Q: What surface of the target, a profilin from Lupinus, does this nanobody cover?

Target sequence: MLFQICMDGHLSSNIDGNSLTAAAFIGHDGSAWGESSKFPKFKAEEIEAIMKGFDEPNILATNGLYLGGTKYNVIQGENGAVINAKQGRSGISVKKTNKAVVIGIFEEPMAPEECSKIVDKLGDYLIDQGF

Starting binder: QVQLVESGGGLVQAGGSLRLSCGASGTDITIFIAGWYRQASGKQRELVASITLSGITNYADSVKGRFTISRDNAKNTVYLQMNSLKPEDTAVYYCKAGIVRRGVLQDYWGQGTQVTVSS

In silico complex, binder last:
């Protein structure tokens, strides 16, 4: 079972019986390569800030991670390849690849670690294909 | 059922050209990302070129400037135009595609097509 995520208006995951609330693959210029139907409308500046957080890790921890106008507070992760953040019962994981950013959004009861692993796998999928 | 079928391989002299095609069969499918891989005898399979739904491409250094990947979304087909072919390009070429169907992304491989470049 390689990847079972909702794209183009259907959100689901068949791994572990949980699914992300929203997910997207977004180019570094802010263009969407693919997104779920409930993925928030975002600005290119938000994507730029996320990418900068992989070069300068303290920026997102200090300023917050913004997507769709929502501010998420960065939480400490086990894996430096994925940045994780929360806002209330909702959370977000982001991974930068050579040409894209992979974003997953979850809500409780999904744990941040589950979302982080899904985003890490999706990012590796792009990297393996040269993206 | 989704299937990938490669075509366009064959024997060609060095300096020649070939165009590989990879057609995806199935209803209500979208090719999200596709690529061409090659495997020479006794070697590991390597990525040659890849292309996203939005048309962003990637090439191995060994083929840059000689090979061009493209896609025709209306035909669900991916192409590899191979120019200035060298004996070192001799390999089985495989199409790989991540295909979205009913909101589910899955990878598929073609069976491969032989390309032989004679000196």
């Amino acid at each position: 079972m390689l990847f079972q995520i909702c794209m183009d208006g259907h959100l689901s995951s068949n791994i572990d019986g949980n699914s992300l609330t929203a997910a997207a693959f977004i180019g570094h210029d802010g263009s969407a390569w693919g997104e779920s139907s409930k993925f928030p409308k975002f600005k290119a500046e938000e994507i730029e800030a996320i990418m900068k957080g992989f070069d300068e890790p303290n920026i997102l921890a200090t300023n917050g991670l913004y997507l769709g106008g929502t501010k998420y507070n960065v939480i400490q992760g086990e894996n430096g390849a994925v940045i994780n953040a929360k806002q209330g019962r909702s959370g977000i994981s982001v991974k930068k690849t050579n040409k894209a950013v992979v974003i997953g959004i979850f809500e409780e009861p999904m744990a941040p670690e589950e979302c982080s692993k899904i985003v890490d796998k999706l990012g590796d999928y792009l990297i393996d294909q040269g993206f | 059922q989704v299937q990938l079928v490669e075509s366009g391989g064959g024997l060609v002299q060095a300096g020649g050209s070939l165009r590989l095609s990879c057609g995806a069969s199935g209803t209500d499918i979208t090719i999200f990302i596709a690529g061409w891989y090659r495997q020479a005898s006794g070697k590991q399979r390597e990525l040659v070129a890849s292309i996203t739904l939005s048309g962003i491409t990637n090439y191995a250094d060994s083929v840059k400037g000689r090979f061009t990947i493209s896609r025709d979304n209306a035909k669900n087909t991916v192409y590899l135009q191979m120019n200035s072919l060298k004996p070192e390009d001799t390999a089985v070429y495989y199409c790989k595609a991540g295909i979205v169907r009913r909101g589910v992304l899955q990878d598929y491989w073609g069976q491969g097509t032989q390309v032989t470049v004679s000196s």

A: It covers a largely hydrophobic patch made of the target's strand residues Phe25 and Trp33, helix residues Tyr125 and Gln129, and terminal Phe131. Numbering runs sequentially along each chain, with no antibody scheme. Every structure and outcome here is computed rather than measured.

Q: Would you expect isoleucine in place of Leu53 and lysine in place of Ile56, both in CDR2, to destabilise the complex?

A: Yes, it is likely much less stable than with the parent, meaning the best design so far. Leu53 has no steady contact, whereas Ile56 rests against the target's Trp33 and Phe131. The mutant has no reliable placement. A charge beside those rings is a plausible cause, though the two substitutions cannot be separated.

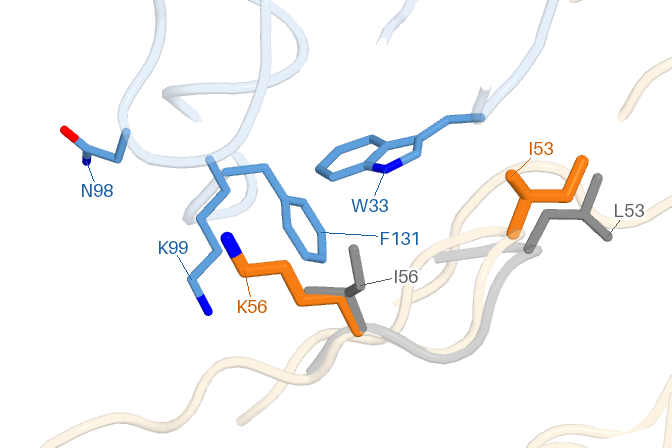
Lysine in place of Ile56 and isoleucine in place of Leu53, laid onto the parent's pose, with old side chains gray, new ones orange, and target Trp33, Lys99 and Phe131 blue. Throughout, dashed lines are the polar contacts of just the one model drawn; the discussion ignores those that don't recur across predictions.

Q: How do phenylalanine in place of Gly103 and glutamine in place of Leu105, in CDR3, alter the interaction?

A: The predicted interaction is greatly diminished. In the parent, Gly103 grazes the target's His10 and Leu105 lies against its Tyr125; the mutant finds no convincing fit. Either new bulk in the loop or the loss of a hydrophobic partner for the tyrosine could be responsible.

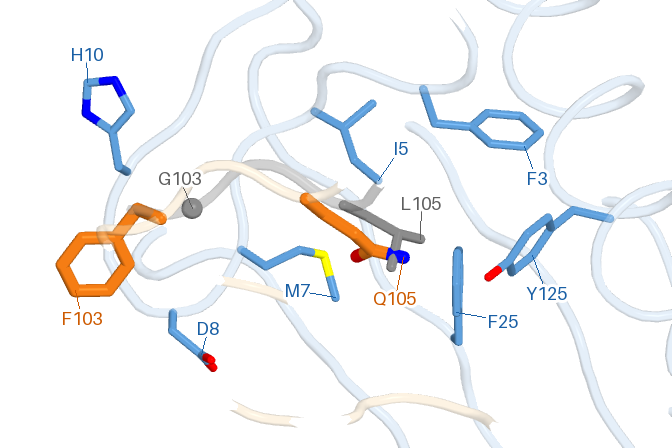
Phenylalanine in place of Gly103 and glutamine in place of Leu105, laid onto the parent's pose near target His10, Phe25 and Tyr125.

Q: Would aspartate in place of Ser54, with threonine in place of Asp107, mature affinity?

A: No, predicted affinity erodes sharply. Ser54 in CDR2 only brushes the target's Trp33, while Asp107 in CDR3 hydrogen-bonds to its Tyr125. The mutant's position is uncertain. Threonine may miss that bond, or aspartate may be poorly accommodated beside the tryptophan.

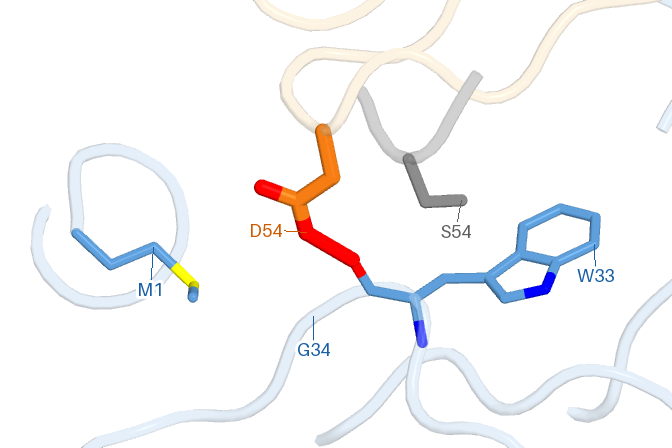
Aspartate in place of Ser54, near target Met1, Trp33 and Gly34.

Q: How do methionine in place of Phe32 and glutamine in place of Gly103 alter recognition?

A: Modelled recognition becomes far worse. Phe32 in CDR1 meets the target's Phe25, and Gly103 lies by its His10, but the mutant has no dependable binding mode. Glycine allows backbone shapes that glutamine resists, which may matter, although methionine could share the blame.

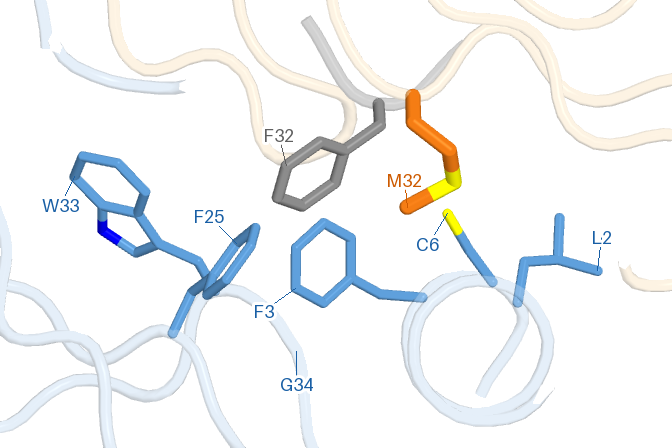
Methionine in place of Phe32, near target Phe3, Cys6 and Phe25.

Q: Say the binder has lysine in place of Ser54 and phenylalanine in place of Gly98. Gain, loss, or no real change?

A: A large predicted loss. Ser54 and CDR3's Gly98 make only glancing contact with the target's Trp33 and Tyr125, respectively, and the mutant cannot be placed with confidence. A rigid ring may crowd the helix, or lysine may suit its aromatic neighbour poorly.

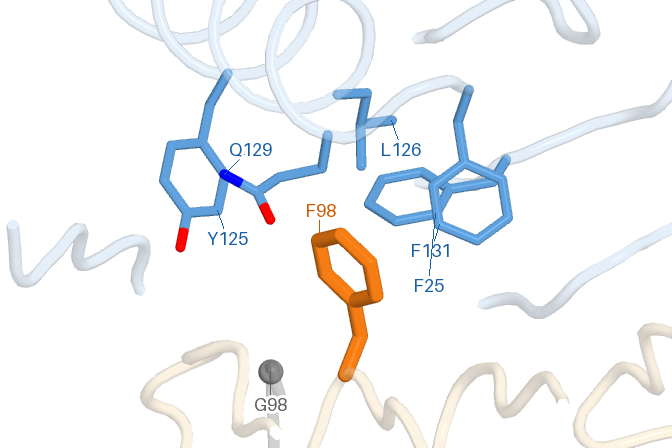
Phenylalanine in place of Gly98, near target Phe25, Tyr125 and Leu126.

Q: Would you expect leucine in place of Thr52 and isoleucine in place of Gly98 to destabilise the complex?

A: No, it is likely stabilised, and this mutant becomes the parent. In CDR2, Leu52 keeps threonine's contacts with the target's Trp33 and Phe131 and also reaches its Leu126. Ile98 settles against the target's Tyr125, which glycine hardly reaches. Both plausibly fill gaps over hydrophobic surface, but neither can be credited alone.

Elsewhere, binder Tyr37 gains a hydrogen bond to the backbone of target Asp128, and binder Ser50 and Leu53 gain packing with target Gln129 and Cys6, respectively. The binder's Asp107 loses its hydrogen bond to Tyr125.

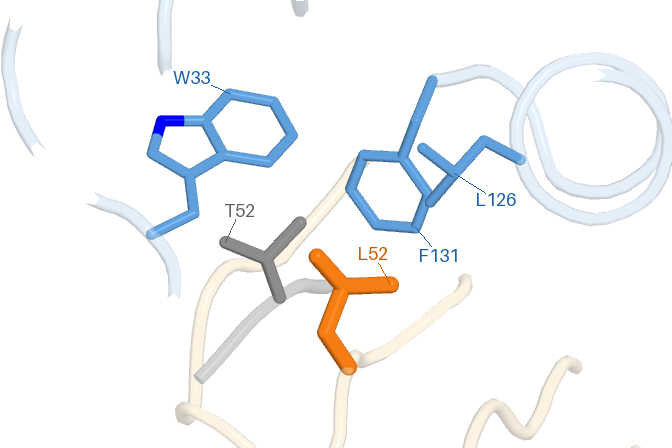
Leucine in place of Thr52, near target Trp33, Leu126 and Phe131.

Q: State how leucine in place of Ile33, in CDR1, alters the interaction.

A: It leaves the predicted interaction essentially unaltered. Ile33 sits against the target's Tyr125 and Gln129, and leucine adds Leu126 and Phe131. Binder Phe32 and Leu105 also reach target Leu122, and the Leu105 backbone bonds to target Lys121. These extra contacts bring no clear benefit, so the parent keeps Ile33.

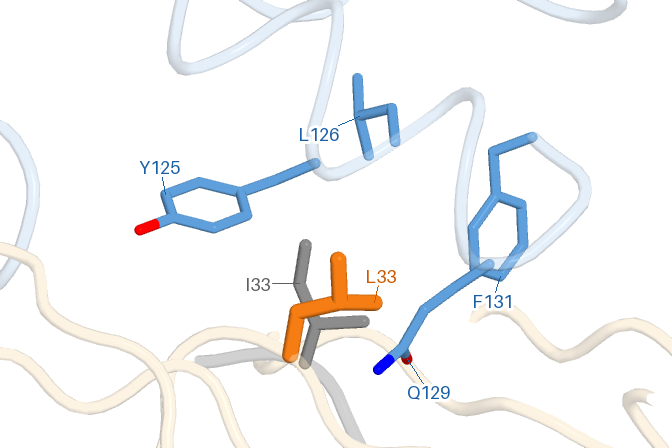
Leucine in place of Ile33, near target Tyr125, Leu126, Gln129 and Phe131.

Q: Would asparagine in place of Ile33 be an affinity-maturing change?

A: No, expected affinity falls steeply. Packing against the target's Tyr125 and Gln129 gives way to an unresolved arrangement. Asparagine is close in size to the tolerated leucine, so the likely problem is burying a polar amide where a hydrocarbon fits.

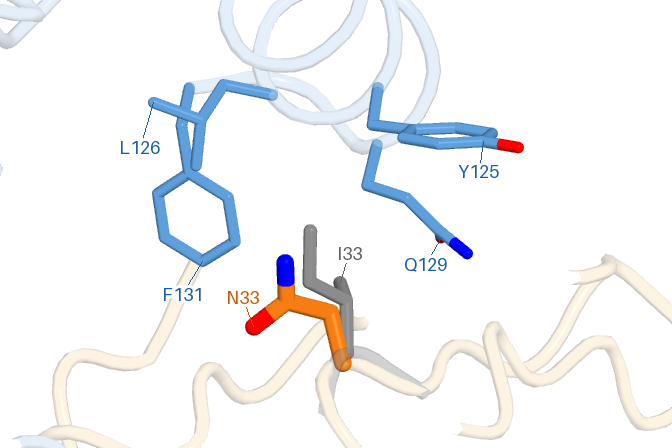
Asparagine in place of Ile33, laid onto the parent's pose near target Tyr125, Leu126, Gln129 and Phe131.

Q: How does glutamine in place of Arg102 alter recognition?

A: Predicted recognition is about the same. Neither residue at this CDR3 position holds a steady contact with the target. Binder Ile33 picks up target Leu126 and binder Tyr37 picks up target Gln129, without evident advantage, and Arg102 stays.

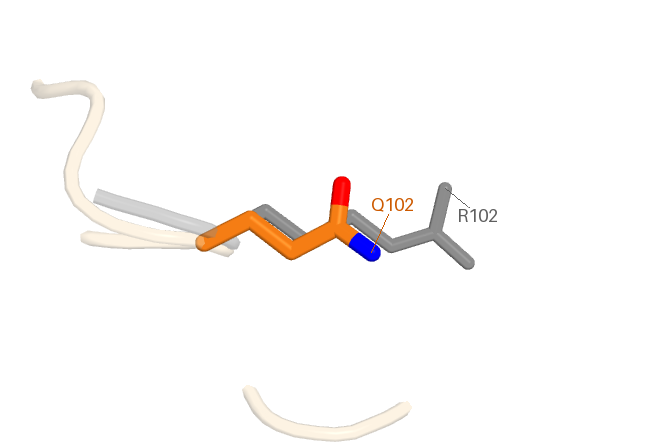
Glutamine in place of Arg102, with no target residue close enough to draw.

Q: Suppose the binder has tryptophan in place of Gly35 and leucine in place of Val100. Gain, loss, or no real change?

A: A heavy loss in modelled binding. Gly35 in CDR1 skims the target's Gln129, and Val100 in CDR3 rests on its Cys6. No trustworthy complex emerges for the mutant. Tryptophan may be too large to fit against the helix, though leucine's part is unknown.

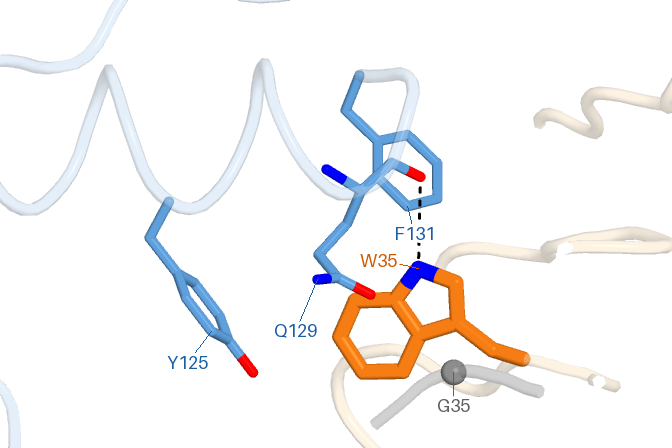
Tryptophan in place of Gly35, near target Tyr125, Gln129 and Phe131.

Q: Would arginine in place of Gly35, on its own, destabilise the complex?

A: Yes, it is likely destabilised severely. Glycine just reaches the target's Gln129, while the arginine mutant has no settled position. Here a substitution at 35 is enough by itself, suggesting little room for a long side chain, perhaps with an added cost for burying charge.

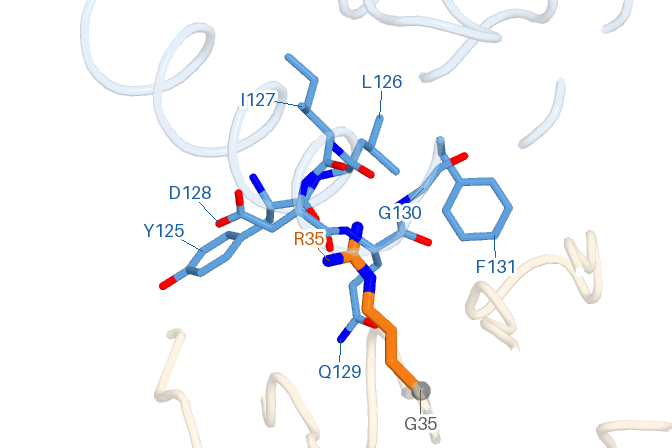
Arginine in place of Gly35, laid onto the parent's pose near target residues Tyr125 through Phe131.

Q: How does leucine in place of Arg102 alter the interaction?

A: The computed interaction is much the same, and the parent is kept. Like arginine, leucine makes no lasting target contact. Charged, polar and hydrophobic residues all fare alike here, as expected of a side chain outside the interface.

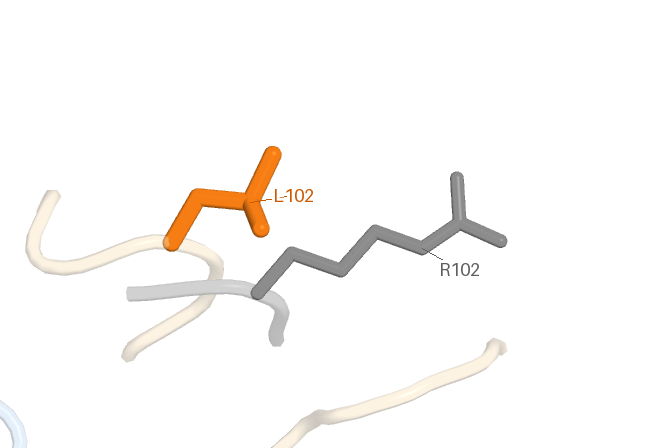
Leucine in place of Arg102, with no target residue near enough to show.

Q: Would threonine in place of Ile51 mature affinity?

A: No, predicted affinity stays flat. Either residue at this CDR2 position makes only marginal contact with the target's Phe131, which may explain why polarity is tolerated. A salt bridge appears between binder Lys96 and target Asp128, but the substitution is not carried forward.

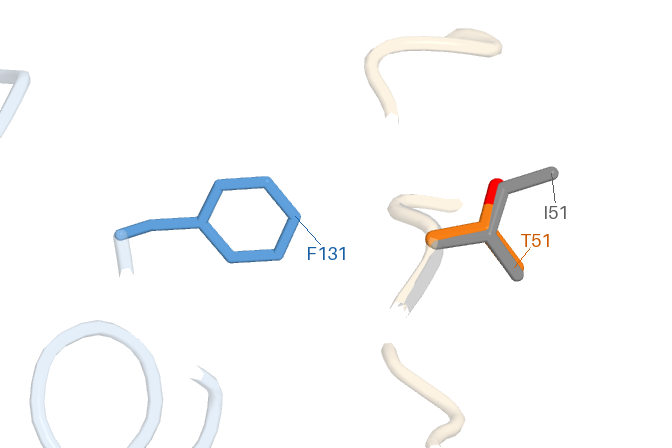
Threonine in place of Ile51, near target Phe131.

Q: How does leucine in place of Phe32 alter the way the binder recognises the target?

A: Predicted recognition improves, and this mutant becomes the parent. Phe32 contacts the target's Phe3, Cys6, Met7 and Phe25, while leucine keeps only Phe3 and Phe25. The gains lie elsewhere: binder Ile33 reaches target Leu126, binder Val104 meets target Asn14, and the backbones of binder Gly103 and target Ser12 form a hydrogen bond. A smaller hydrophobic side chain may let CDR3 settle more closely.

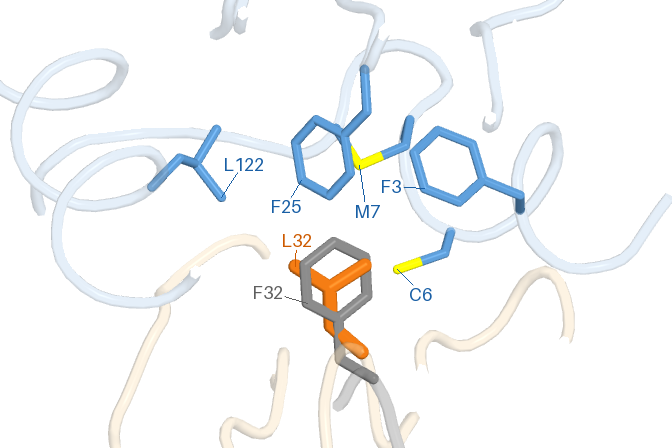
Leucine in place of Phe32, near target Phe3, Cys6, Met7 and Phe25.

Q: Say the binder carries glutamate in place of Asp107. Gain, loss, or no real change?

A: A predicted loss. In this parent, Asp107 both hydrogen-bonds to the target's Tyr125 and lies against it. Glutamate scarcely contacts that residue, and binder Val104 loses its contact with target Ile15. The charge is the same, so the extra methylene probably misplaces the carboxylate.

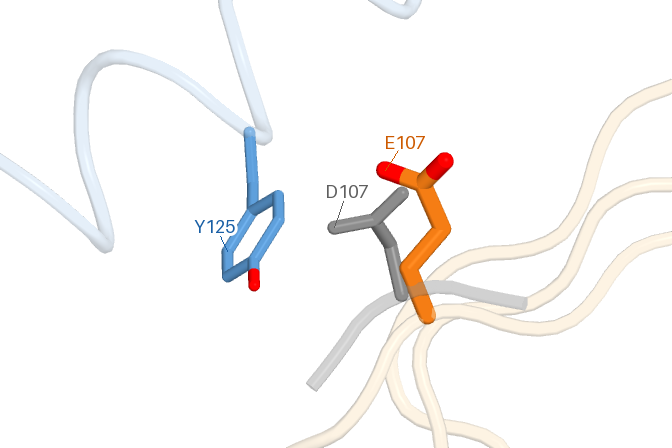
Glutamate in place of Asp107, near target Tyr125.

Q: Would you expect tyrosine in place of Gly35 and arginine in place of Gly103 to destabilise the complex?

A: Yes, it is likely far less stable. Both glycines make backbone hydrogen bonds in the parent, Gly35 to the target's Gln129 and Gly103 to its Ser12, and the mutant has no credible fit. Crowding at 35 would agree with the tryptophan and arginine mutants there. Gly103 only ever changes alongside another residue, so its own importance remains uncertain.

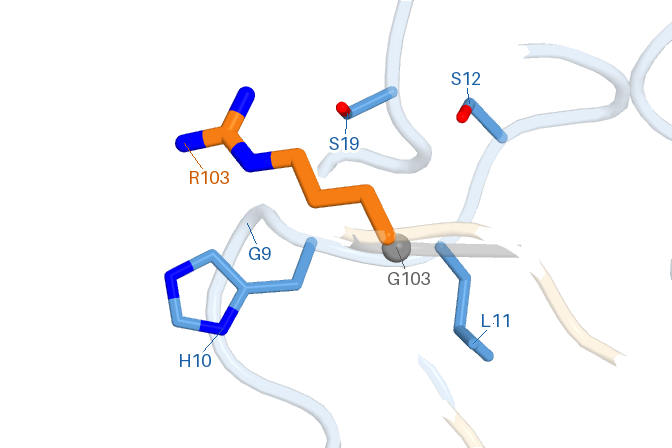
Arginine in place of Gly103, laid onto the parent's pose near target His10, Leu11 and Ser12.

Q: Which design is best overall?

A: The one with leucine in place of Phe32, leucine in place of Thr52 and isoleucine in place of Gly98. It is predicted to bind far better than the start, with a confidently modelled interface.

Final binder: QVQLVESGGGLVQAGGSLRLSCGASGTDITILIAGWYRQASGKQRELVASILLSGITNYADSVKGRFTISRDNAKNTVYLQMNSLKPEDTAVYYCKAIIVRRGVLQDYWGQGTQVTVSS

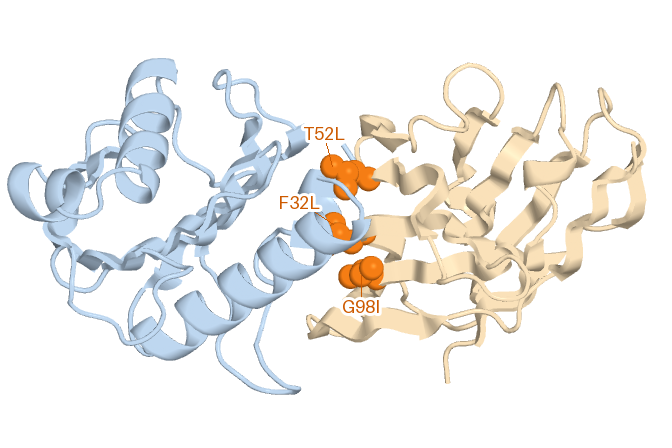
The whole final complex, with the target pale blue, the binder pale orange, and side chains that differ from the start as orange spheres.

Q: What does this target want from a binder?

A: The predictions favor medium-sized aliphatic side chains over its aromatic patch. On the binder, that means Leu32 against target Phe3 and Phe25, isoleucine or leucine at 33 against target Tyr125 and Gln129, and the pair Leu52 and Ile98 covering target Trp33, Tyr125, Leu126 and Phe131. The binder's Ile56 and Leu105 extend that hydrophobic contact, and its Asp107 has a suitable reach to bond with Tyr125.

They also favor keeping the binder's Gly35 and, less certainly, Gly103, while positions 51 and 102 tolerate the substitutions tried. They disfavor bulk at 35, a polar amide at 33, a longer acid at 107 and possibly charges at 54 or 56, beside the target's Trp33.